Scientist: The target is a DUF5655 domain-containing protein from Spirochaetia: MDIQTFFASFPESYKIYLVVNEVIDALGPSVVQITTSQIRYTASHHFAYLWIPGRYQKGRVAPLVLSIPLPYVDATVEWKEVVEVSPKVFMHHKELWTSSDLDHRLVHILRSSYAQ

The starting nanobody, numbered sequentially along its chain, is: QVQLQESGGGLVEAGGSLRLSCLGSGLIFSNYTMGWFRQAPGKEREFVASIDSSGSSTNYADSVKGRFTISRDNAKNTVYLQMSSLKPEDTAVYYCAGFDFPIPHVWGQGTQVTVSS

This is the structural model for those sequences.
């Protein structure tokens, strides 16, 4: 699957994605995998995911979600939710209503996940 | 648009059993990994069990292995959680989720399970 197909019905989500992808590119090398449901970024491990809530959920929802696995629960960012998806793997979900939601603190966490 | 609806929660004595159901609509169930999560007051929502799209592969949290069994009936768009040997620490709101591992993309509304001593 390619990026154009993934965002075909979600132009607002695509605009935010462009900013997020540029930030992720700046972290260093990674491999991108795209399914019908999510974009996965992989370096030494799977360190970030992007997905479109409006594909699955009704009502007013964020155009894009950035999800970051960490071995601990982070308290520095105001997360939509944190879910323990396996022992000591905490998936942190951040709603991105605009590209400005990708602030310095969020980028710091993203870099931390990348470096793991 | 996907909707998930849990049922079967309730109050049960320790050592007892409950069967939770999750009915999905707006999706082809056979294309999704389904799972159960739970959330006790003051805690993060935590993984309980998952079952792949065909029903051939299951995963369980260590705390529920041997006591809980996940299953699915794709013809009925339903996933089940059979809970046995229930303990007070199993008290939580239980959520059904549809996801592409490891991301839960859609949640049900939740059903309360309360295990009394």
């Amino acid at each position: 699957m390619d990026i154009q197909t993934f965002f075909a019905s979600f132009p607002e989500s695509y605009k935010i994605y462009l900013v997020v992808n540029e930030v992720i590119d700046a972290l260093g090398p990674s491999v991108v995998q795209i399914t019908t449901s999510q974009i996965r970024y992989t370096a030494s491990h799977h360190f970030a995911y992007l997905w479109i809530p409006g594909r699955y959920q009704k009502g007013r929802v964020a155009p894009l979600v950035l999800s970051i696995p960490l071995p601990y629960v982070d308290a520095t960012v105001e997360w939509k939710e944190v879910v323990e998806v396996s022992p000591k793997v905490f998936m942190h979900h951040k709603e991105l209503w605009t590209s400005s939601d990708l602030d310095h603190r969020l980028v710091h966490i993203l870099r931390s996940s990348y470096a793991q | 648009q996907v909707q998930l609806q849990e049922s079967g929660g309730g109050l049960v004595e320790a050592g007892g059993s409950l069967r939770l159901s999750c009915l999905g609509s707006g999706l082809i169930f056979s294309n999704y990994t389904m799972g159960w999560f739970r959330q006790a007051p003051g805690k993060e929502r935590e993984f309980v069990a998952s079952i792949d799209s065909s029903g051939s592969s299951t995963n369980y949290a260590d705390s529920v292995k041997g006591r809980f069994t996940i299953s699915r009936d794709n013809a009925k768009n339903t996933v089940y959680l059979q809970m046995s040997s229930l303990k007070p620490e199993d008290t939580a709101v239980y959520y059904c989720a549809g996801f592409d591992f490891p991301i839960p993309h859609v949640w049900g509304q939740g059903t309360q399970v309360t295990v009394s001593s």

Colleague: All the structures and binding changes here are computed by a model, not measured.

Scientist: Does the swap P102V raise, lower or preserve binding?

Colleague: It lowers predicted binding sharply. The binder's P102, in CDR3, rests against the target's Y49, V85 and M91, and the valine mutant cannot be placed reliably. Valine is also nonpolar, so the loss may be proline's ring, which restrains the backbone.

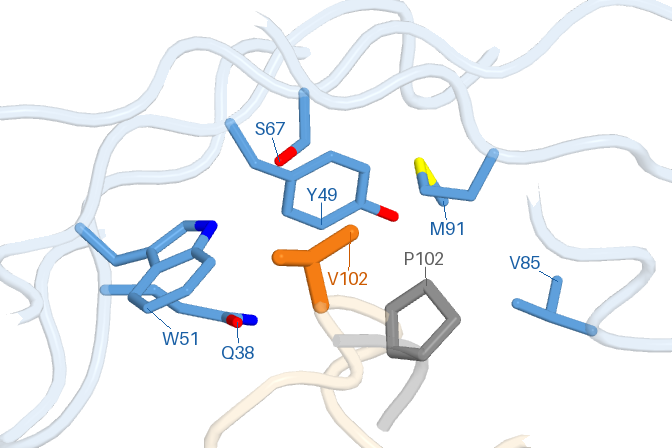
P102V near target Y49, V85 and M91, with the old side chain gray, the new one orange and target residues blue. These views use one predicted model apiece and draw its polar contacts as dashes; only those that persist from model to model count as bonds in the text.

Scientist: Which binds more strongly, D100N or the starting design?

Colleague: The starting design, by a wide predicted margin. Its CDR3 residue D100 hydrogen-bonds to the target's T35 and S37, and through its backbone to Q38. Asparagine leaves the binding position uncertain. It is similar in size, but drops the charge and trades an acceptor oxygen for a donor group, which may suit those hydroxyls less well.

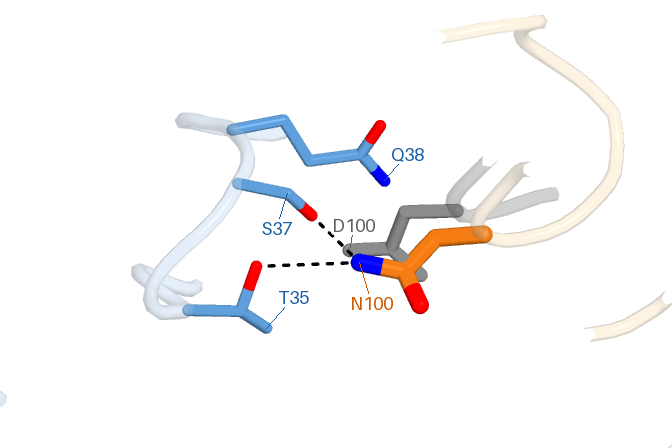
D100N beside target T35, S37 and Q38.

Scientist: Does Y32V+D100E+I103P improve the fit?

Colleague: No, predicted binding is much worse. Originally, Y32 in CDR1 touches target Y56, while I103 in CDR3 lies against target Q38, Y49, W51, M91 and H93. The mutant shrinks both and lengthens the acid at 100. It has no dependable placement, and no single swap can be blamed.

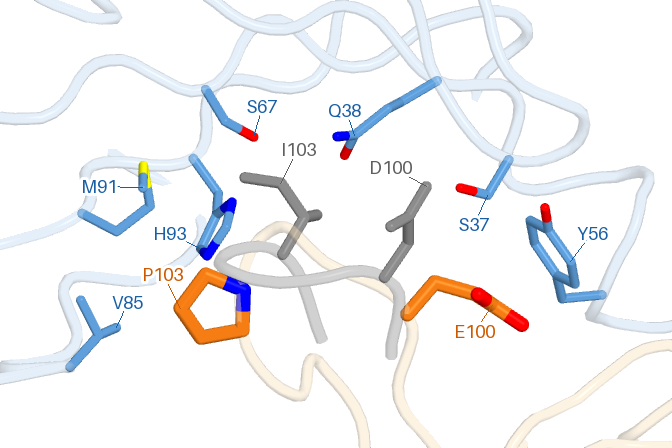
I103P and D100E with target S37, Q38, M91 and H93.

Scientist: What does D100P+I103Y+V106I do to binding?

Colleague: Predicted binding falls steeply, with no clear docking arrangement. Proline removes D100's hydrogen-bonding side chain, and tyrosine may crowd the space I103 occupies. The binder's V106, also in CDR3, only grazes target Y56 beforehand, but the three effects can't be separated.

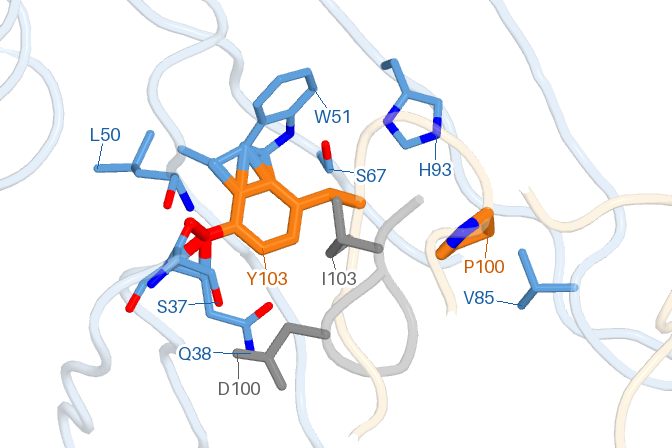
I103Y and D100P with target S37, Q38, W51 and H93.

Scientist: How does P102I rank against the starting design?

Colleague: Far lower in predicted binding, and its position on the target is unresolved. Isoleucine offers more nonpolar surface for the target's Y49, V85 and M91, yet fares like valine. That suggests shape matters more here than hydrophobicity.

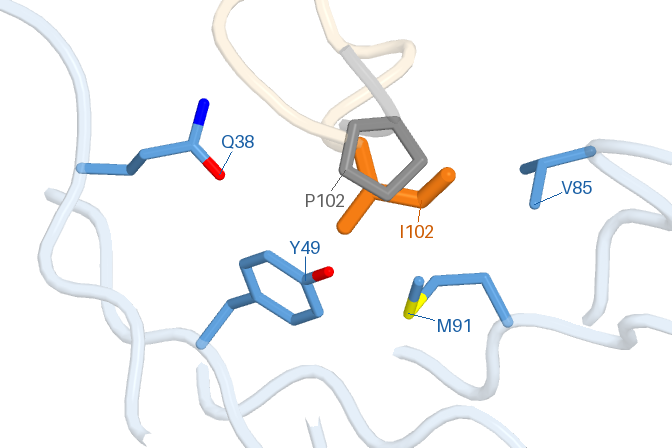
P102I beside target Y49, V85 and M91.

Scientist: Is the interface better with D100E+I103V+V106T?

Colleague: No, it is predicted to be much worse. E100 still hydrogen-bonds to target T35 and S37, but the backbone bond to Q38 disappears. The shorter V103 no longer reaches target H93, and T106 only brushes Y56 and Q57. Even conservative swaps may loosen this loop, though their shares are unknown.

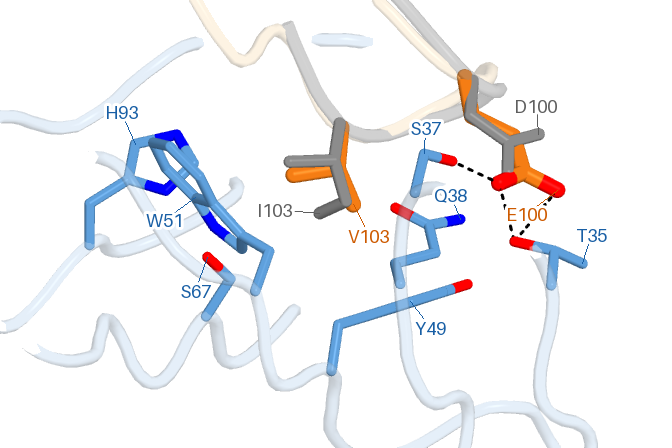
I103V and D100E with target T35, S37, Q38 and H93.

Scientist: Does D100L strengthen binding, weaken it or leave it alone?

Colleague: The model has it weakening greatly and cannot settle on a placement. Leucine branches like aspartate, but its side chain cannot hydrogen-bond to the target's T35 or S37. This polar patch seems to need a polar partner.

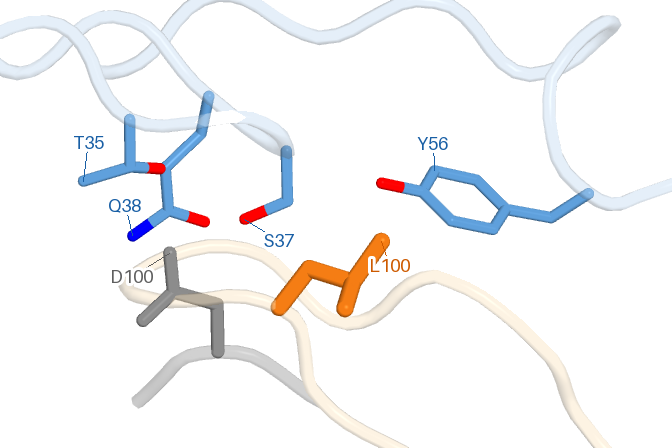
D100L laid onto the earlier design's pose, near target T35, S37 and Q38.

Scientist: Which is stronger, D100H+F101N+P102V or the starting design?

Colleague: The starting design is predicted to be far stronger. Three neighboring CDR3 residues change, including F101, which only skims target Q38 and V85, and no reliable complex emerges. P102V is already costly alone, so this says little about the other two swaps.

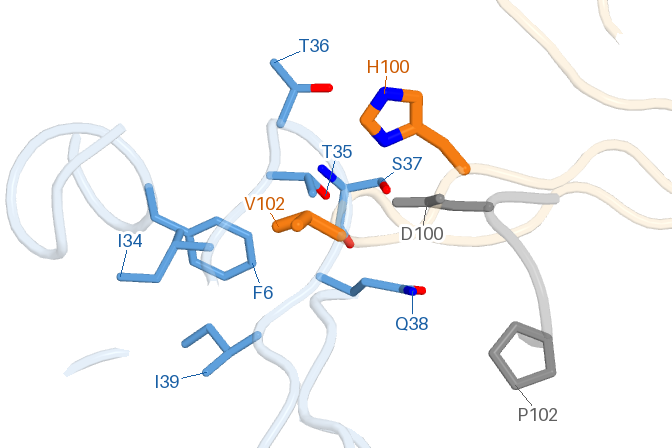
D100H and P102V laid onto the earlier design's pose, near target T35, S37 and Q38.

Scientist: Does H105L make a better match to the target?

Colleague: Yes, predicted binding improves greatly, and this becomes the working design. H105, in CDR3, sits against target S37, W51 and Y56 and hydrogen-bonds to Q38. Leucine gives up that bond but keeps the packing and a backbone bond to target Q57. Meanwhile, the binder's D100 gains a hydrogen bond to Q38, P104 meets target H93, and I103 loses touch with Q38, M91 and H93. A nonpolar side chain plausibly suits the two aromatic rings better, while D100 satisfies Q38.

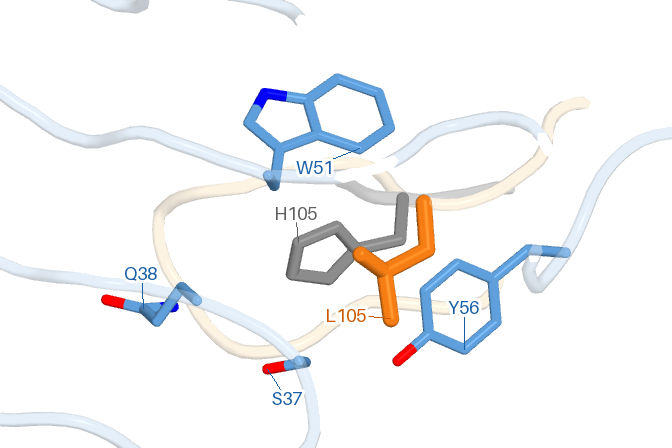
H105L among target S37, Q38, W51 and Y56.

Scientist: Does L105I move binding up, down or neither?

Colleague: Far down, in the prediction. Isoleucine keeps target Y56 and the backbone bond to Q57, but loses S37 and W51. The binder's Q1 and Y32 also lose their packing against Y56. The two side chains are isomers, so branching nearer the backbone probably fits this site poorly.

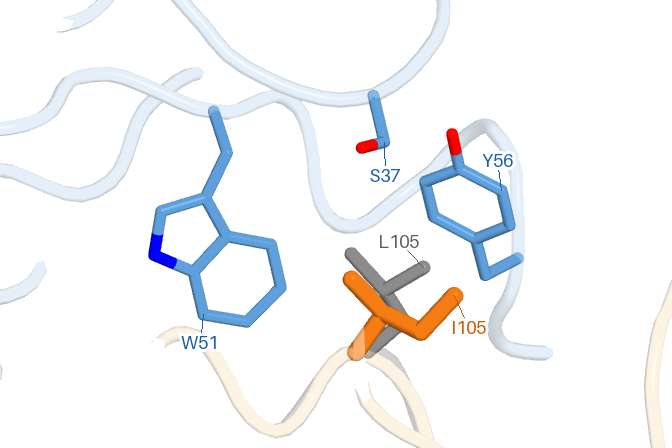
L105I beside target S37, W51 and Y56.

Scientist: How does L105R compare with the working design?

Colleague: The working design is expected to bind much more strongly. Arginine puts a long, charged side chain where leucine nestles against target S37, W51 and Y56, and the complex becomes uncertain. Both length and charge could be at fault.

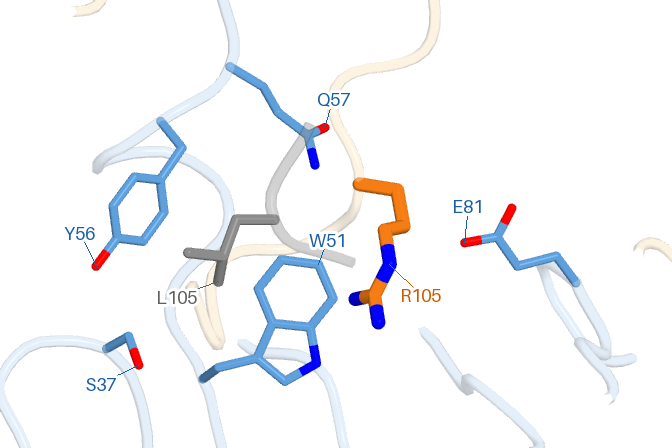
L105R laid onto the earlier design's pose, near target S37, W51 and Y56.

Scientist: Does Y32R+D100P+I103L improve complementarity?

Colleague: No, modelled binding worsens greatly, and the nanobody docks differently. R32 leaves target Y56 for a salt bridge with E81. P100 lies against target W51, E81 and H93, without the aspartate's bonds to T35, S37 and Q38. L103 keeps Y49 but trades W51 for M91. The new salt bridge apparently doesn't make up for the lost arrangement.

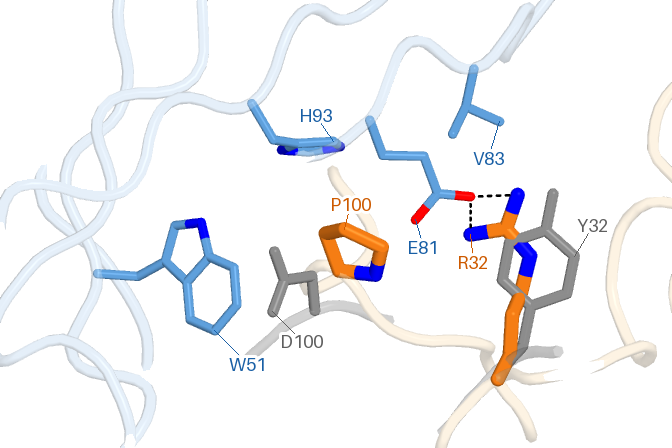
D100P and Y32R near target W51, E81 and H93, with the old binder laid onto the new pose.

Scientist: Does F99L raise, lower or preserve binding?

Colleague: It raises predicted binding, so it joins H105L in the working design. Neither residue at this CDR3 position makes a lasting contact with the target. Elsewhere, the binder's framework R45 picks up target V83, while L105 loses W51. These contacts don't clearly explain the gain, though a smaller side chain might let the loop settle differently.

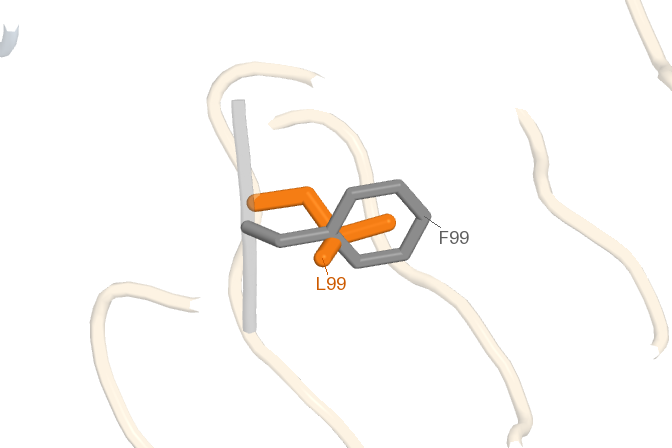
F99L, with no target residue close enough to be drawn.

Scientist: Which binds more tightly, L105M or the working design?

Colleague: The working design, by a large computed margin. Methionine keeps the backbone bond to target Q57 but leaves S37 and Y56 for W51, V65 and H93. The binder's P104 loses H93, and its R45 loses V83. The longer, flexible side chain seems to find another niche at the expense of existing contacts.

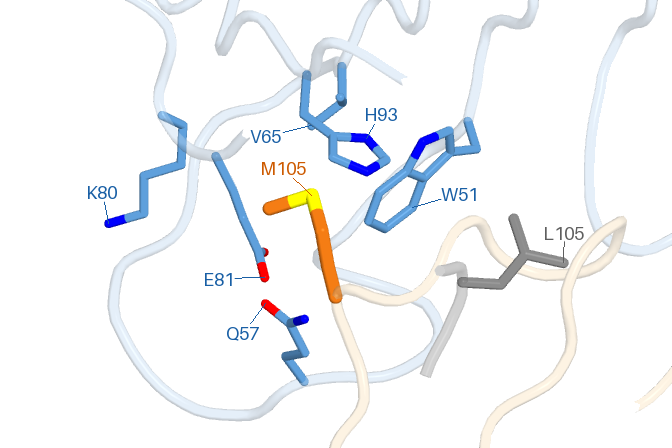
L105M near target W51, V65 and H93, with the old binder laid onto the new pose.

Scientist: On this working design, does D100N improve the fit?

Colleague: No, predicted binding again drops heavily, with no trustworthy placement. D100 now hydrogen-bonds to target Q38 as well as T35 and S37. Getting the same result in two backgrounds supports the idea that an amide cannot stand in for this carboxylate.

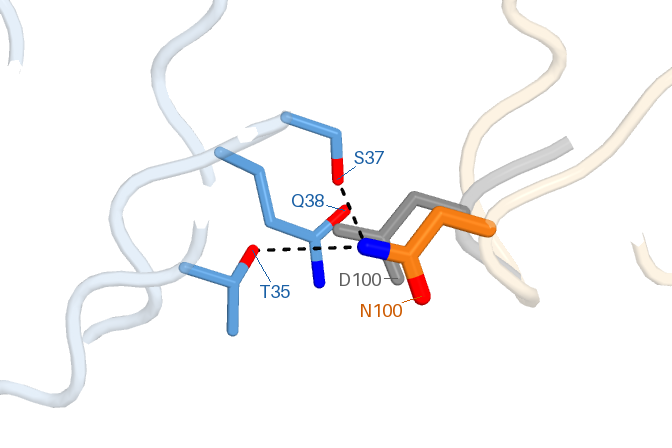
D100N with target T35, S37 and Q38.

Scientist: Which way does P102G take binding?

Colleague: Steeply down, by prediction. Glycine loses target Y49 and only grazes V85 and M91. The binder's F37, F47 and F101 gain contacts with target V85, S86 and T35, respectively. However, its V2 loses a backbone bond to target Y56, Y32 loses Y56 too, and Q3 loses K58. Proline probably both fills its site and holds the loop in shape.

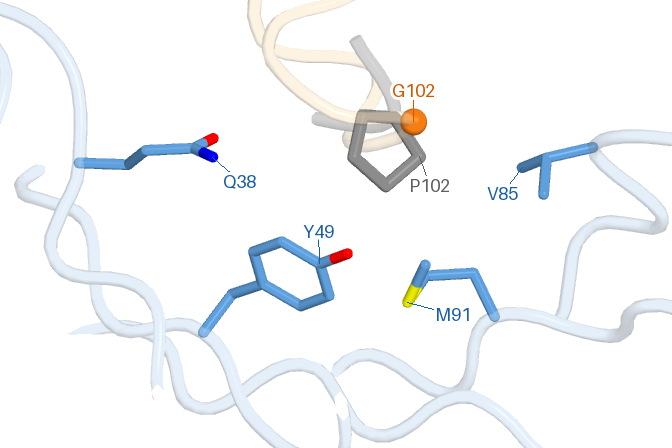
P102G beside target Y49, V85 and M91.

Scientist: Where does D100G+P102T+L105S rank against the working design?

Colleague: Far behind in predicted binding, with no well-defined complex. Glycine removes the acid facing target T35 and S37, threonine brings a hydroxyl to the Y49, V85 and M91 patch, and serine offers Y56 little nonpolar surface. Any of these could contribute.

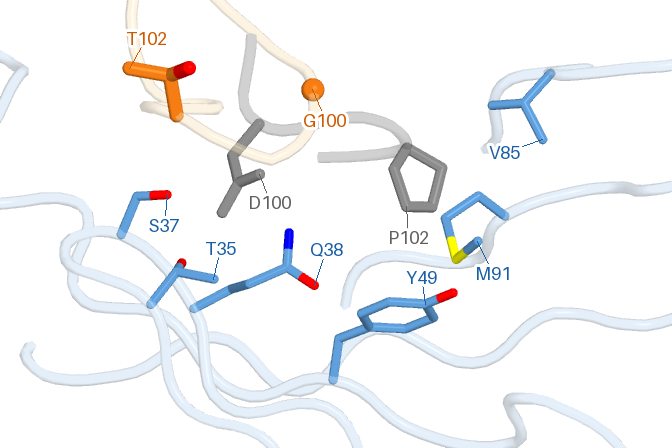
D100G and P102T laid onto the earlier design's pose, near target T35, S37, Y49 and M91.

Scientist: Does F101L+P102A+L105F suit the target better?

Colleague: No, binding is predicted to be much weaker, and the placement is unreliable. The binder's F101 and P102, both touching target V85 in the working design, get smaller, while 105 grows beside target S37 and Y56. Keeping all three nonpolar is evidently not enough, though the culprit isn't isolated.

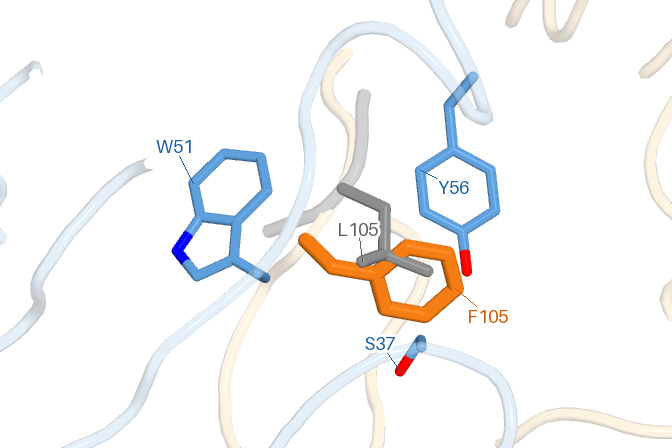
L105F beside target S37, W51 and Y56.

Scientist: Does I28T+Y32L+F101W raise, lower or preserve binding?

Colleague: It raises predicted binding, and all three swaps are kept. Position 28, in CDR1, has no stable target contact before or after, and L32 gives up the tyrosine's contact with target Y56. W101 still rests on target V85 and adds a backbone hydrogen bond to Q38. The binder's framework W107 gains packing against target E81 and V83, while R45 loses V83. The larger ring may seat CDR3 better, but no swap can take the credit alone.

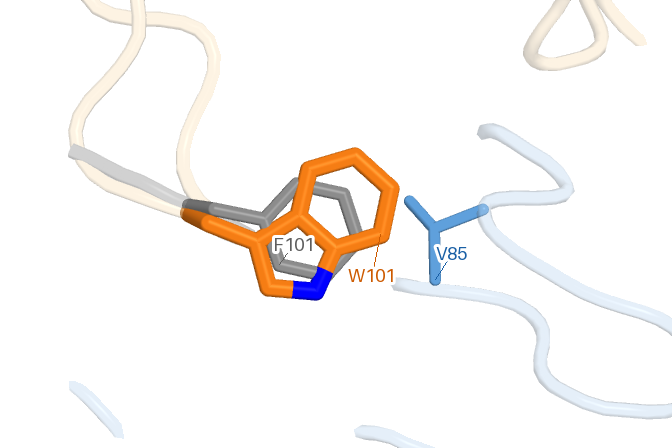
F101W beside target V85.

Scientist: Which design comes out best overall?

Colleague: The one carrying I28T+Y32L+F99L+F101W+H105L. It is predicted to bind far better than the start, with a confidently modelled interface. Its sequence is: QVQLQESGGGLVEAGGSLRLSCLGSGLTFSNLTMGWFRQAPGKEREFVASIDSSGSSTNYADSVKGRFTISRDNAKNTVYLQMSSLKPEDTAVYYCAGLDWPIPLVWGQGTQVTVSS

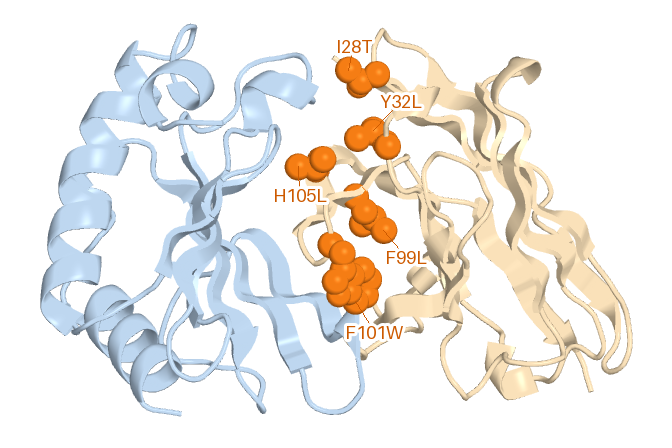
The whole final complex, with the target pale blue, the binder pale orange and side chains that differ from the start as orange spheres.

Scientist: So what does this target want from a binder?

Colleague: The predictions favor a closely fitted CDR3. They want aspartate at 100 for the target's polar T35, S37 and Q38, proline at 102 against Y49, V85 and M91, and leucine at 105 against S37, W51 and Y56. Isoleucine at 103 covers target Y49 and W51, and an aromatic residue at 101 covers V85, though both positions change only alongside others. Leucine is favored over phenylalanine at 99, without direct contact.

The framework supports the loop, although no swap tests it. The binder's Q1, V2 and Q3 hold the target's G54 to K58 stretch, R45 and F47 make backbone bonds with target E84, and W107 meets target E81 and V83.

The predictions argue against removing the acid at 100, replacing the proline at 102, or putting isoleucine, methionine or arginine at 105. At these three positions, they favor a precise match of shape and hydrogen bonding over general chemical similarity.